Designing an antibody Fv against ribosomal protein uS10

The target is small ribosomal subunit protein uS10 from Enterococcus faecalis: MAKQKIRIRLKAYEHRILDQSADKIVETAKRTGADVSGPIPLPTERSLYTVIRATHKYKDSREQFEMRTHKRLIDIVNPTPKTVDALMKLDLPSGVNIEIKL

The starting Fv is: VH: EVQLVQSGAEVKKPGESLKISCKGSGYNVDSSLIGWVRQMPGKGLEWMGYIWMKFGVARYSEKFKVQVTISADKSISTAYLQWSSLKASDTAMYYCARVDLEISETGPYDVWGQGTLVTVSS VL: DIVMTQTPLSLSVTPGQPASISCRSSQSRLQGFGSKHLHWYLQKPGQSPQLLIYEASNRFSGVPDRFSGSGSGTDFTLKISRVEAEDVGVYYCMQAGWLSSTFGQGTKVEIK

Structure prediction before any mutation:
């Protein structure tokens, strides 16, 4: 019989709320009888933004800002309906993106 | 071919119960979310909720969570939308639609049912 | 709750001319990740909605290349480079989420 799992990918700009959310997911899954793999950190993604500042004399004057996207992967193995129900009721902080795949 | 086929149009009176169906075929039901969308006459689309077919667990829009029940019978690949007591304001077209979790992590509805027209009048 | 605001709500276009539809989220709950969860649908007269663009910019299978999507954060745009008679209908953006999803109000596109 093939292993049943739910793959959860978490993303955030702030690693603290990301890790808190990952821990909450792991704890919830374990309490409902599922096995958990992870959280595994995935490579951090960098996004560069260029802003033209009005206080500079030249139109081509620019500043760059960096946003880092922190990512975690969690596999929940052999989830039960109780597991899924509990996960769907979790209240995660604003700023945490959740993507789920089977 | 991937299809969602909904039950036929309904004409009901206020206070009556109703259960409409959405039967899927041509795909793995265990990989699907089935969403329900309301469209009142002449109005836009409203998301009502979805059910994760594999586990039979539903999630609701706050607007609809006390008004309807979403359920499924996985053995026949069918999702349901149910009212215990219809109101005239429930008159609308109701669509079901699918997200395939093996393909998408981000929730697009890539297959839609034909719609079920529900008319509630005295 | 997230509100998705489309502008314009109605658009009358001469055949062969371009059209542009804007969709704005009331808040960026996804903090710049919103493009991966923003999808566009077309509902032709008398038909069910159909997926047009997924993840802000990807055309769904069978969608002509005159349709394009762009945007990030809270602001998204659907463009039709050359409107044809078959493009008539109501266009909806949707922000999909694990907890809830929200449609915009719709933009009706007509031929002049």
């Amino acid at each position: 019989m093939a292993k049943q799992k739910i793959r959860i990918r978490l993303k955030a700009y702030e690693h603290r709320i990301l890790d808190q959310s990952a821990d909450k997911i792991v704890e919830t899954a374990k309490r409902t009888g599922a096995d958990v793999s992870g959280p595994i950190p995935l490579p951090t993604e960098r996004s560069l933004y260029t802003v033209i500042r009005a206080t500079h004399k030249y139109k081509d004057s620019r500043e760059q800002f960096e946003m880092r996207t922190h990512k975690r992967l969690i596999d929940i193995v052999n989830p039960t309906p109780k597991t899924v129900d509990a996960l769907m009721k979790l209240d995660l902080p604003s700023g945490v993106n959740i993507e789920i795949k089977l | 071919e991937v299809q969602l086929v909904q039950s036929g149009a309904e004409v009901k009176k206020p206070g009556e119960s109703l259960k409409i169906s959405c039967k899927g075929s041509g795909y793995n039901v265990d990989s699907s979310l089935i969403g329900w969308v309301r469209q009142m006459p002449g109005k836009g689309l409203e998301w009502m909720g979805y059910i994760w077919m594999k586990f039979g667990v539903a999630r609701y829009s706050e607007k609809f969570k006390v008004q309807v029940t979403i359920s499924a019978d996985k053995s026949i690949s069918t999702a349901y939308l149910q009212w215990s007591s219809l109101k005239a304001s429930d008159t609308a077209m109701y669509y079901c639609a699918r997200v395939d979790l093996e393909i998408s992590e981000t929730g697009p509805y890539d297959v839609w049912g034909q719609g079920t027209l529900v008319t509630v009048s005295s | 709750d997230i509100v998705m605001t489309q502008t314009p709500l109605s658009l009358s276009v001469t055949p062969g001319q371009p059209a542009s539809i804007s969709c704005r989220s009331s808040q960026s709950r996804l903090q710049g990740f919103g493009s991966k969860h923003l999808h566009w649908y077309l509902q032709k007269p008398g038909q069910s909605p159909q997926l047009l663009i997924y993840e802000a910019s990807n055309r769904f299978s069978g969608v002509p290349d005159r349709f394009s999507g762009s945007g990030s954060g809270t602001d998204f745009t659907l463009k039709i480079s050359r409107v044809e008679a078959e493009d008539v209908g109501v266009y909806y953006c949707m922000q999909a989420g694990w907890l809830s999803s929200t449609f915009g109000q719709g933009t009706k596109v007509e031929i002049k």

The site on the target spans a helix carrying Pro81, Val84 and Met88, strands carrying Ile6, Arg9 and Asn97 to Lys101, and nearby loops. Numbering runs sequentially along each chain, with no antibody scheme. All structures and effects on binding are computed, reflecting a prediction model's judgment of the interface, and none is measured. Each round mutates the template, the best design so far.

Round 1. What follows from changing heavy-chain serine 31 to leucine, arginine 59 to isoleucine and leucine 101 to tyrosine? Result: The set is predicted to impair binding. Neither this variant nor the starting Fv is placed reliably on the target, so contacts cannot explain the loss.

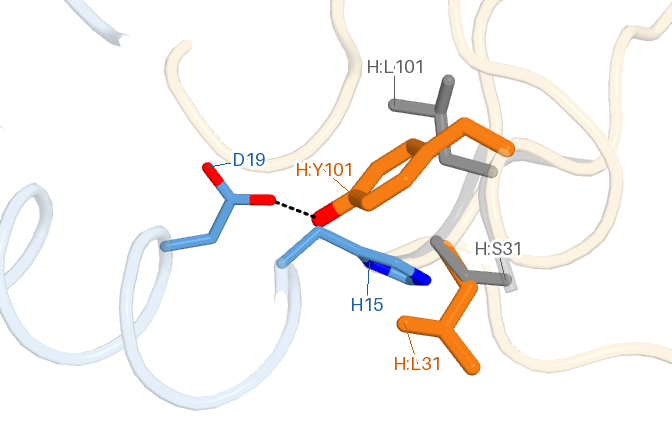
Heavy-chain leucine 101 to tyrosine and serine 31 to leucine, with the old binder laid onto the new pose, old side chains gray, new ones orange, and target His15 and Asp19 blue. Each close-up shows one of several predicted models, with close polar atoms joined by dashes; the text counts only contacts that most of the models share.

Round 2. What about light-chain serine 35 to aspartate with lysine 36 to serine? Result: The pair is expected to hurt. It makes CDR-L1 more negative, but the binding geometry remains too uncertain to suggest a cause.

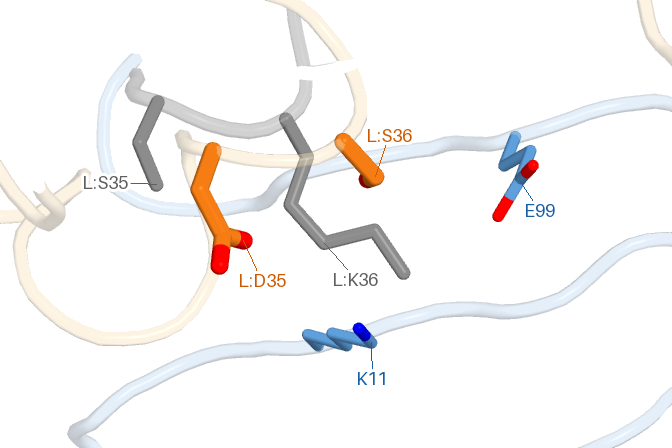
Light-chain lysine 36 to serine and serine 35 to aspartate, with target Lys11 and Glu99.

Round 3. How does light-chain leucine 99 to arginine fare? Result: It brings a large predicted gain and becomes the template. The Fv now has a defined pose, in which this CDR-L3 arginine hydrogen-bonds to the backbone of target Leu90 and forms a salt bridge with Asp91. A leucine side chain can do neither, so these polar contacts plausibly anchor the loop.

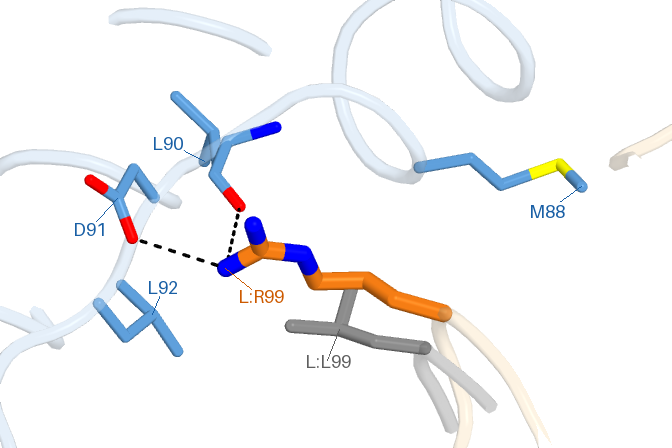
Light-chain leucine 99 to arginine, with target Met88, Leu90, Asp91 and Leu92.

Round 4. What comes of heavy-chain phenylalanine 55 to serine with threonine 106 to asparagine? Result: The predicted loss is large, and the pose becomes uncertain. In the template, Phe55 covers target Ile6, Pro79, Pro81 and Val84, while Thr106 rests against target Glu99. A small polar serine seems ill suited to that hydrophobic patch, though either mutation could contribute.

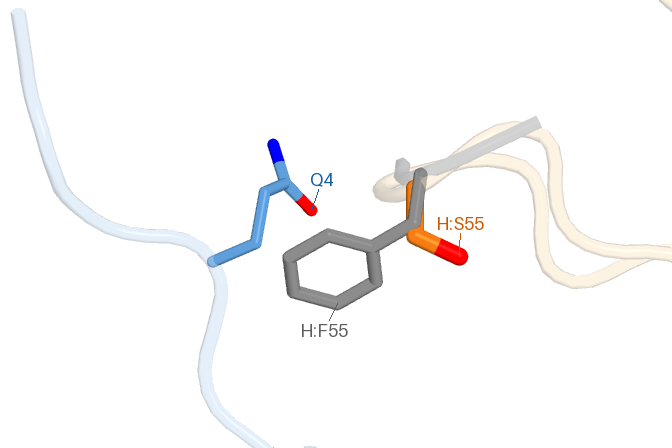
Heavy-chain phenylalanine 55 to serine, with target Gln4 and the old binder laid onto the new pose.

Round 5. What if heavy-chain valine 57 to leucine and threonine 106 to lysine join light-chain tryptophan 98 to methionine? Result: They are predicted to destabilize the complex greatly. Beforehand, Val57 lies along the target helix, Thr106 meets target Glu99, and Trp98 contacts target Met88 and Ile100. Reshaping the hydrophobic contacts may spoil the fit, but no dependable pose remains to show how.

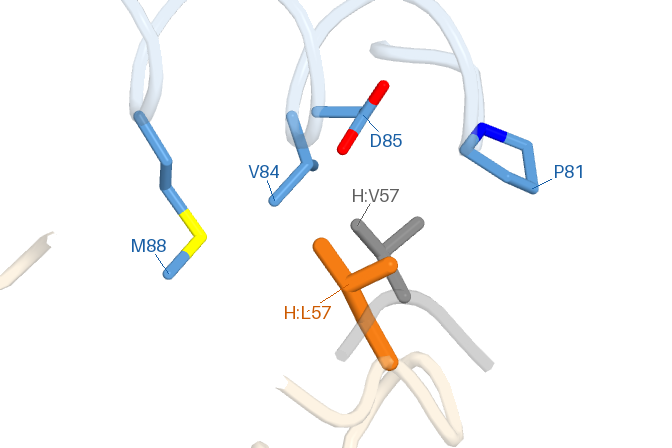
Heavy-chain valine 57 to leucine, with target Pro81, Val84, Asp85 and Met88.

Round 6. What does heavy-chain phenylalanine 55 to tyrosine do? Result: It is expected to hurt. Both rings touch the same target residues, so local contacts do not explain the loss. Elsewhere, heavy-chain Val57 leaves target Pro81 and heavy-chain Leu101 loses its backbone hydrogen bond with target Leu102, suggesting a shift in seating.

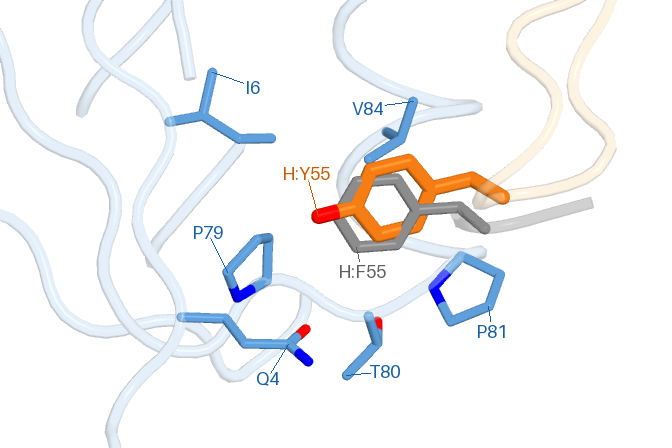
Heavy-chain phenylalanine 55 to tyrosine, with target Ile6, Pro79, Pro81 and Val84.

Round 7. How does heavy-chain glutamate 105 to aspartate compare? Result: It is predicted to impair binding. The CDR-H3 glutamate forms a salt bridge with target Arg9 while sitting near the like charge of Glu99. The shorter aspartate loses the bridge here but stays near Glu99, probably leaving the repulsion uncompensated.

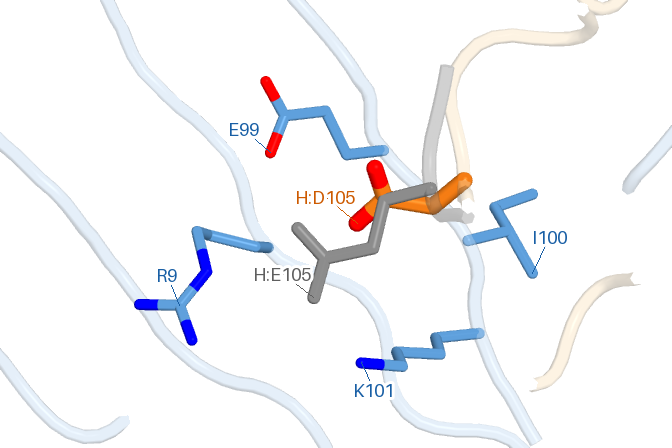
Heavy-chain glutamate 105 to aspartate, with target Arg9, Glu99, Ile100 and Lys101.

Round 8. What is the effect of light-chain arginine 29 to glutamate? Result: The charge reversal gives a predicted loss. This CDR-L1 position still touches target Ser94, but its backbone hydrogen bonds to Ser94 and Gly95 disappear, which may loosen the loop.

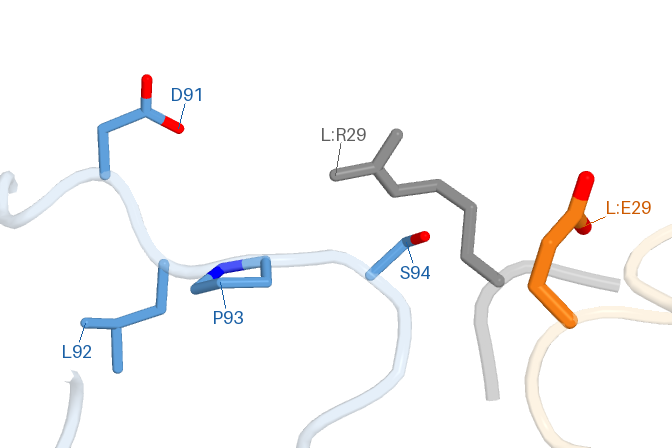
Light-chain arginine 29 to glutamate, with target Asp91, Leu92, Pro93 and Ser94.

Round 9. What about heavy-chain tryptophan 52 to valine with phenylalanine 55 to methionine? Result: The pair is expected to hurt badly, and no clear pose survives. The template's Trp52 lies against target Ile6, Val84 and Leu102, overlapping the patch under Phe55. Removing both CDR-H2 rings likely strips away much of the hydrophobic contact.

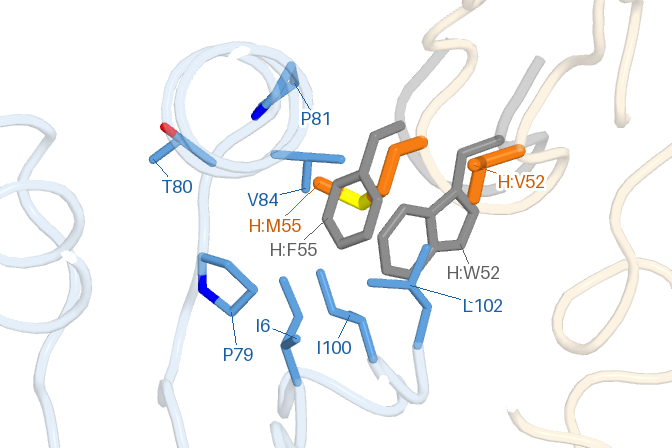
Heavy-chain phenylalanine 55 to methionine and tryptophan 52 to valine, with target Ile6, Pro81, Val84 and Leu102.

Round 10. What comes of heavy-chain phenylalanine 55 to tyrosine, isoleucine 103 to lysine and glycine 107 to tryptophan? Result: A slight predicted gain carries all three into the template. Tyr55 adds target Thr80 to its patch. Positions 103 and 107 have no stable contact beforehand; now Lys103 grazes target Lys101, and Trp107 lies against target Ile100 and hydrogen-bonds to its backbone. Since Tyr55 alone gives a predicted loss, the CDR-H3 mutations probably supply the benefit, though neither is isolated.

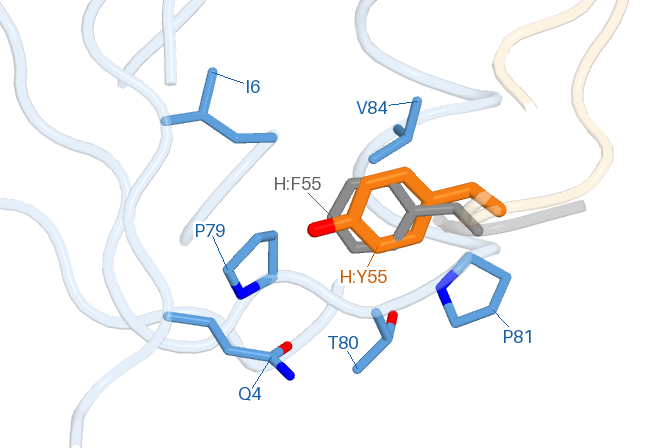
Heavy-chain phenylalanine 55 to tyrosine, with target Ile6, Pro79, Thr80, Pro81 and Val84.

Round 11. How do heavy-chain alanine 58 to tyrosine and leucine 101 to tryptophan fare? Result: They are predicted to impair binding severely. In the template, Ala58 brushes target Met88, and Leu101 meets target Leu102 through packing and a backbone hydrogen bond. The larger rings may crowd the interface, but the new pose is too uncertain to tell.

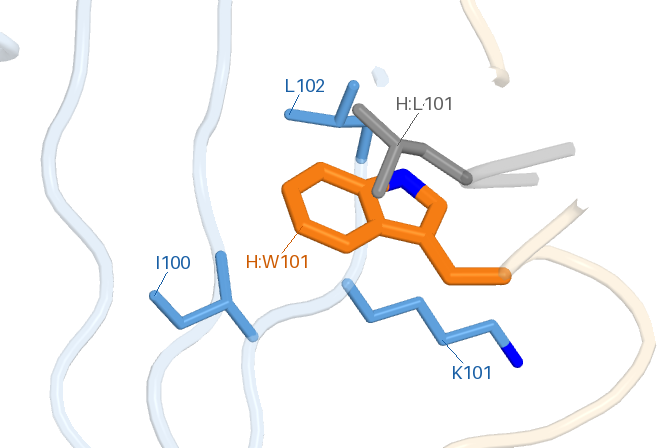
Heavy-chain leucine 101 to tryptophan, with target Ile100, Lys101 and Leu102.

Round 12. What follows from heavy-chain tyrosine 55 to isoleucine with leucine 101 to isoleucine? Result: There is a large predicted loss, with no reliable placement. Isoleucine is hydrophobic but branches close to the backbone. It may fail to replace the ring over target Pro79 to Val84, disturb the backbone pairing with target Leu102, or both.

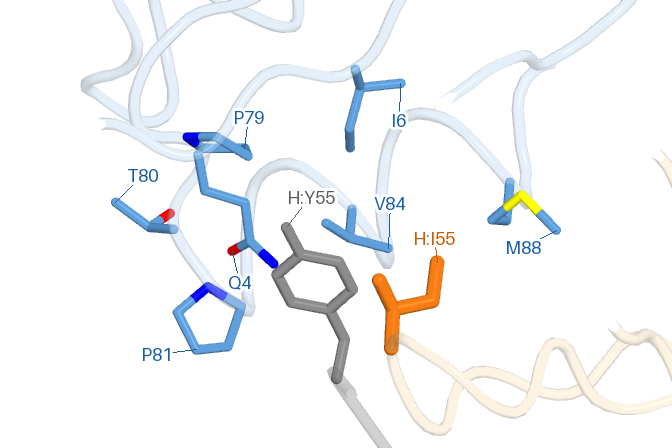
Heavy-chain tyrosine 55 to isoleucine, with target Ile6, Pro79, Pro81 and Val84.

Round 13. What does light-chain tryptophan 98 to isoleucine do? Result: It is predicted to destabilize the complex. Isoleucine keeps contact with target Met88, Ile98 and Ile100 but misses Leu87, and heavy-chain Tyr55 slips off target Ile6 and Pro79. The broad indole seems better at spanning the helix and strand.

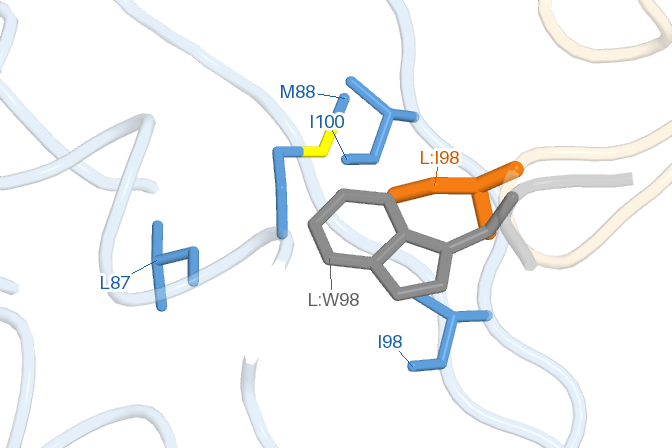
Light-chain tryptophan 98 to isoleucine, with target Leu87, Met88, Ile98 and Ile100.

Round 14. What about heavy-chain lysine 54 to leucine with light-chain arginine 29 to histidine? Result: The pair is predicted to improve binding and enters the template. Position 54 trades a hydrogen bond to target Gln4 for a faint touch, while position 29 stays against target Ser94 but loses its hydrogen bond. Both shed positive charge, but the contacts do not account for the gain.

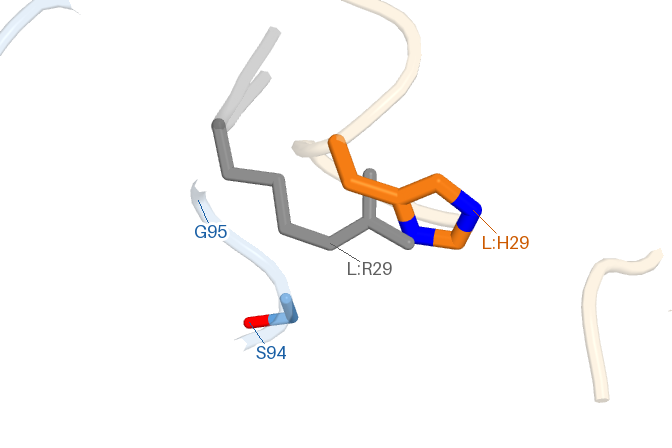
Light-chain arginine 29 to histidine, with target Ser94 and Gly95.

Round 15. What if heavy-chain leucine 54 to glutamate and tyrosine 55 to phenylalanine accompany light-chain histidine 29 to arginine? Result: Predicted binding is about unchanged, and the template stays. Position 54 still only skims target Gln4, and the ring at 55 keeps its patch. Arg29 hydrogen-bonds to target Ser94, while light-chain Trp98 loses target Ile100, so small effects may cancel.

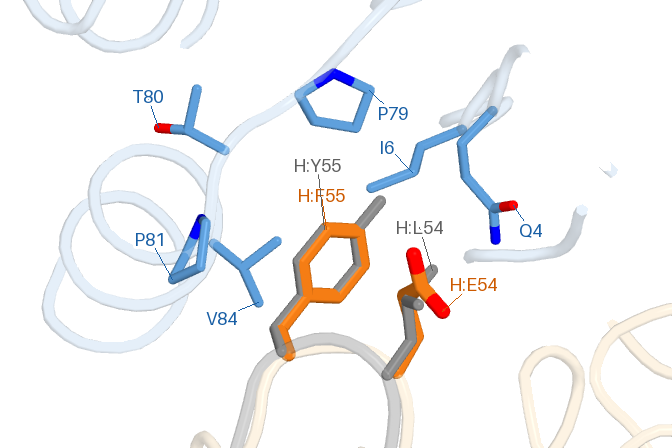
Heavy-chain tyrosine 55 to phenylalanine and leucine 54 to glutamate, with target Gln4, Ile6, Pro81 and Val84.

Round 16. How do heavy-chain tyrosine 55 to phenylalanine and threonine 106 to serine compare? Result: They are expected to help slightly, and both are kept. The ring's partners are unchanged. Position 106 gives up a marginal contact with target Glu99, which light-chain Lys36 now reaches. That approach of opposite charges may contribute, but neither mutation can be credited alone.

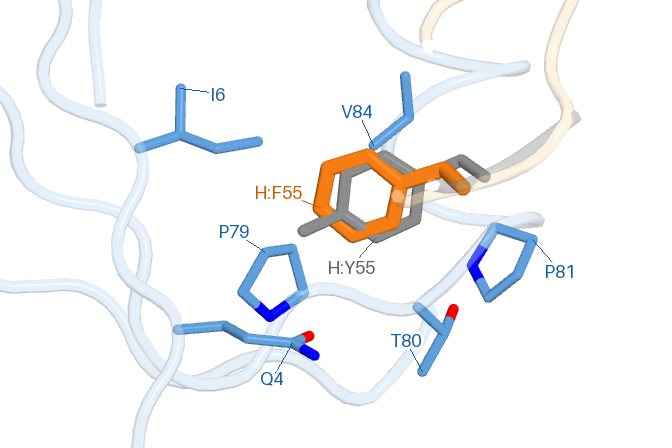
Heavy-chain tyrosine 55 to phenylalanine, with target Ile6, Pro79, Thr80, Pro81 and Val84.

Round 17. What is the effect of heavy-chain tryptophan 52 to phenylalanine? Result: The mutation gives a predicted loss. The smaller ring retains target Val84, Met88 and Leu102 but no longer reaches Ile6 or Ile100, suggesting that this hydrophobic surface calls for tryptophan's full width.

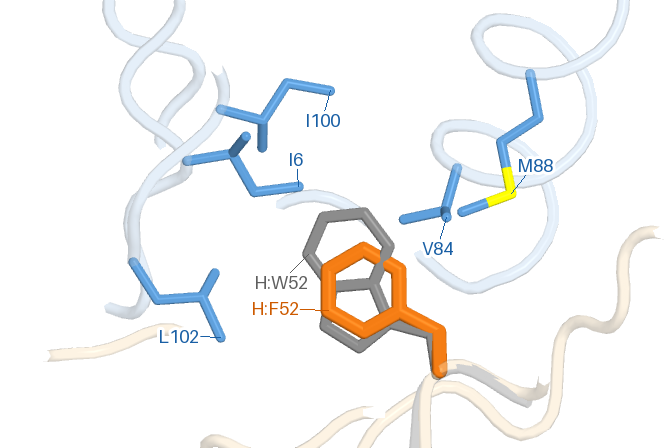
Heavy-chain tryptophan 52 to phenylalanine, with target Ile6, Val84, Met88, Ile100 and Leu102.

Round 18. What comes of heavy-chain glutamate 105 to aspartate and tryptophan 107 to tyrosine, with light-chain glutamine 31 to glycine? Result: Little change in binding is predicted, so the template stands. Unlike in round 7, Asp105 keeps the salt bridge to target Arg9, though it loses Lys101. Tyr107 gives up packing against target Ile100 but hydrogen-bonds to the backbones of both Ile98 and Ile100. Gly31 swaps packing against target Tyr13 for a backbone hydrogen bond. These exchanges may balance.

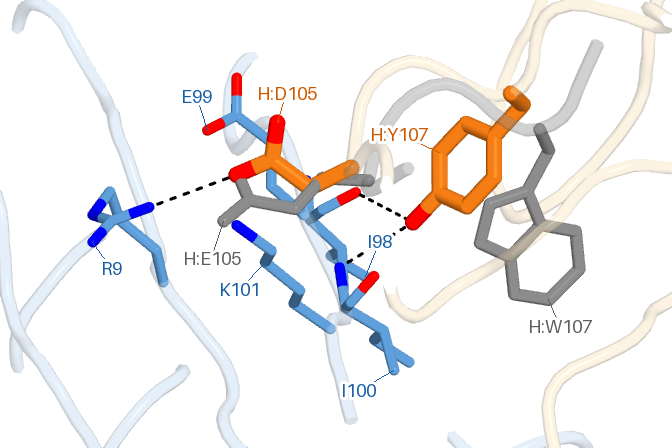
Heavy-chain glutamate 105 to aspartate and tryptophan 107 to tyrosine, with target Arg9 and Ile98 to Lys101.

The best design overall is the template from round 16: VH: EVQLVQSGAEVKKPGESLKISCKGSGYNVDSSLIGWVRQMPGKGLEWMGYIWMLFGVARYSEKFKVQVTISADKSISTAYLQWSSLKASDTAMYYCARVDLEKSESWPYDVWGQGTLVTVSS VL: DIVMTQTPLSLSVTPGQPASISCRSSQSHLQGFGSKHLHWYLQKPGQSPQLLIYEASNRFSGVPDRFSGSGSGTDFTLKISRVEAEDVGVYYCMQAGWRSSTFGQGTKVEIK

It carries heavy-chain Leu54, Lys103, Ser106 and Trp107 and light-chain His29 and Arg99, with heavy-chain Phe55 restored. Its interface is confidently modelled, and its predicted gain over the start is large.

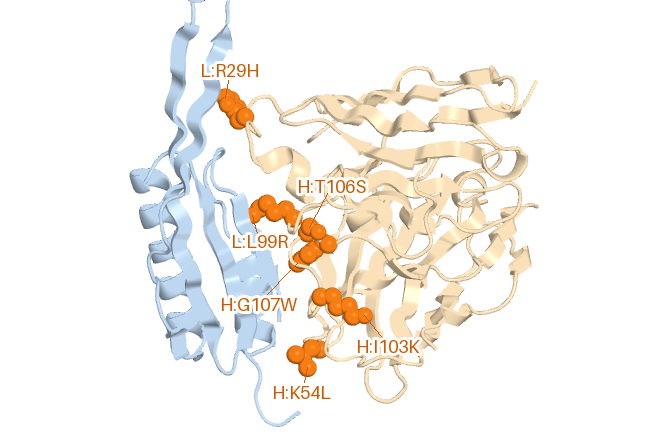
The whole final complex, with the target pale blue, the binder pale orange and side chains that differ from the start as orange spheres.

Against this target, the predictions favor arginine at light-chain 99, the one mutation with a large predicted gain. Its hydrogen bond to the target's Leu90 backbone persists in the final model, although the Asp91 salt bridge does not. They also favor broad aromatics over the hydrophobic surface between helix and strands: tryptophan at heavy-chain 52 and light-chain 98, and phenylalanine at heavy-chain 55, where tyrosine is tolerated in some combinations.

Along the target's C-terminal stretch, the favored heavy chain has Leu101 pairing with the backbone, an acid at 105 that reaches target Arg9, and a hydrogen-bonding aromatic at 107, the last tested only alongside other mutations. The predictions argue against shrinking heavy-chain Trp52 or light-chain Trp98, and against glutamate at light-chain 29. Less certainly, because the mutations come in groups, they disfavor removing the ring at heavy-chain 55 or replacing heavy-chain Leu101.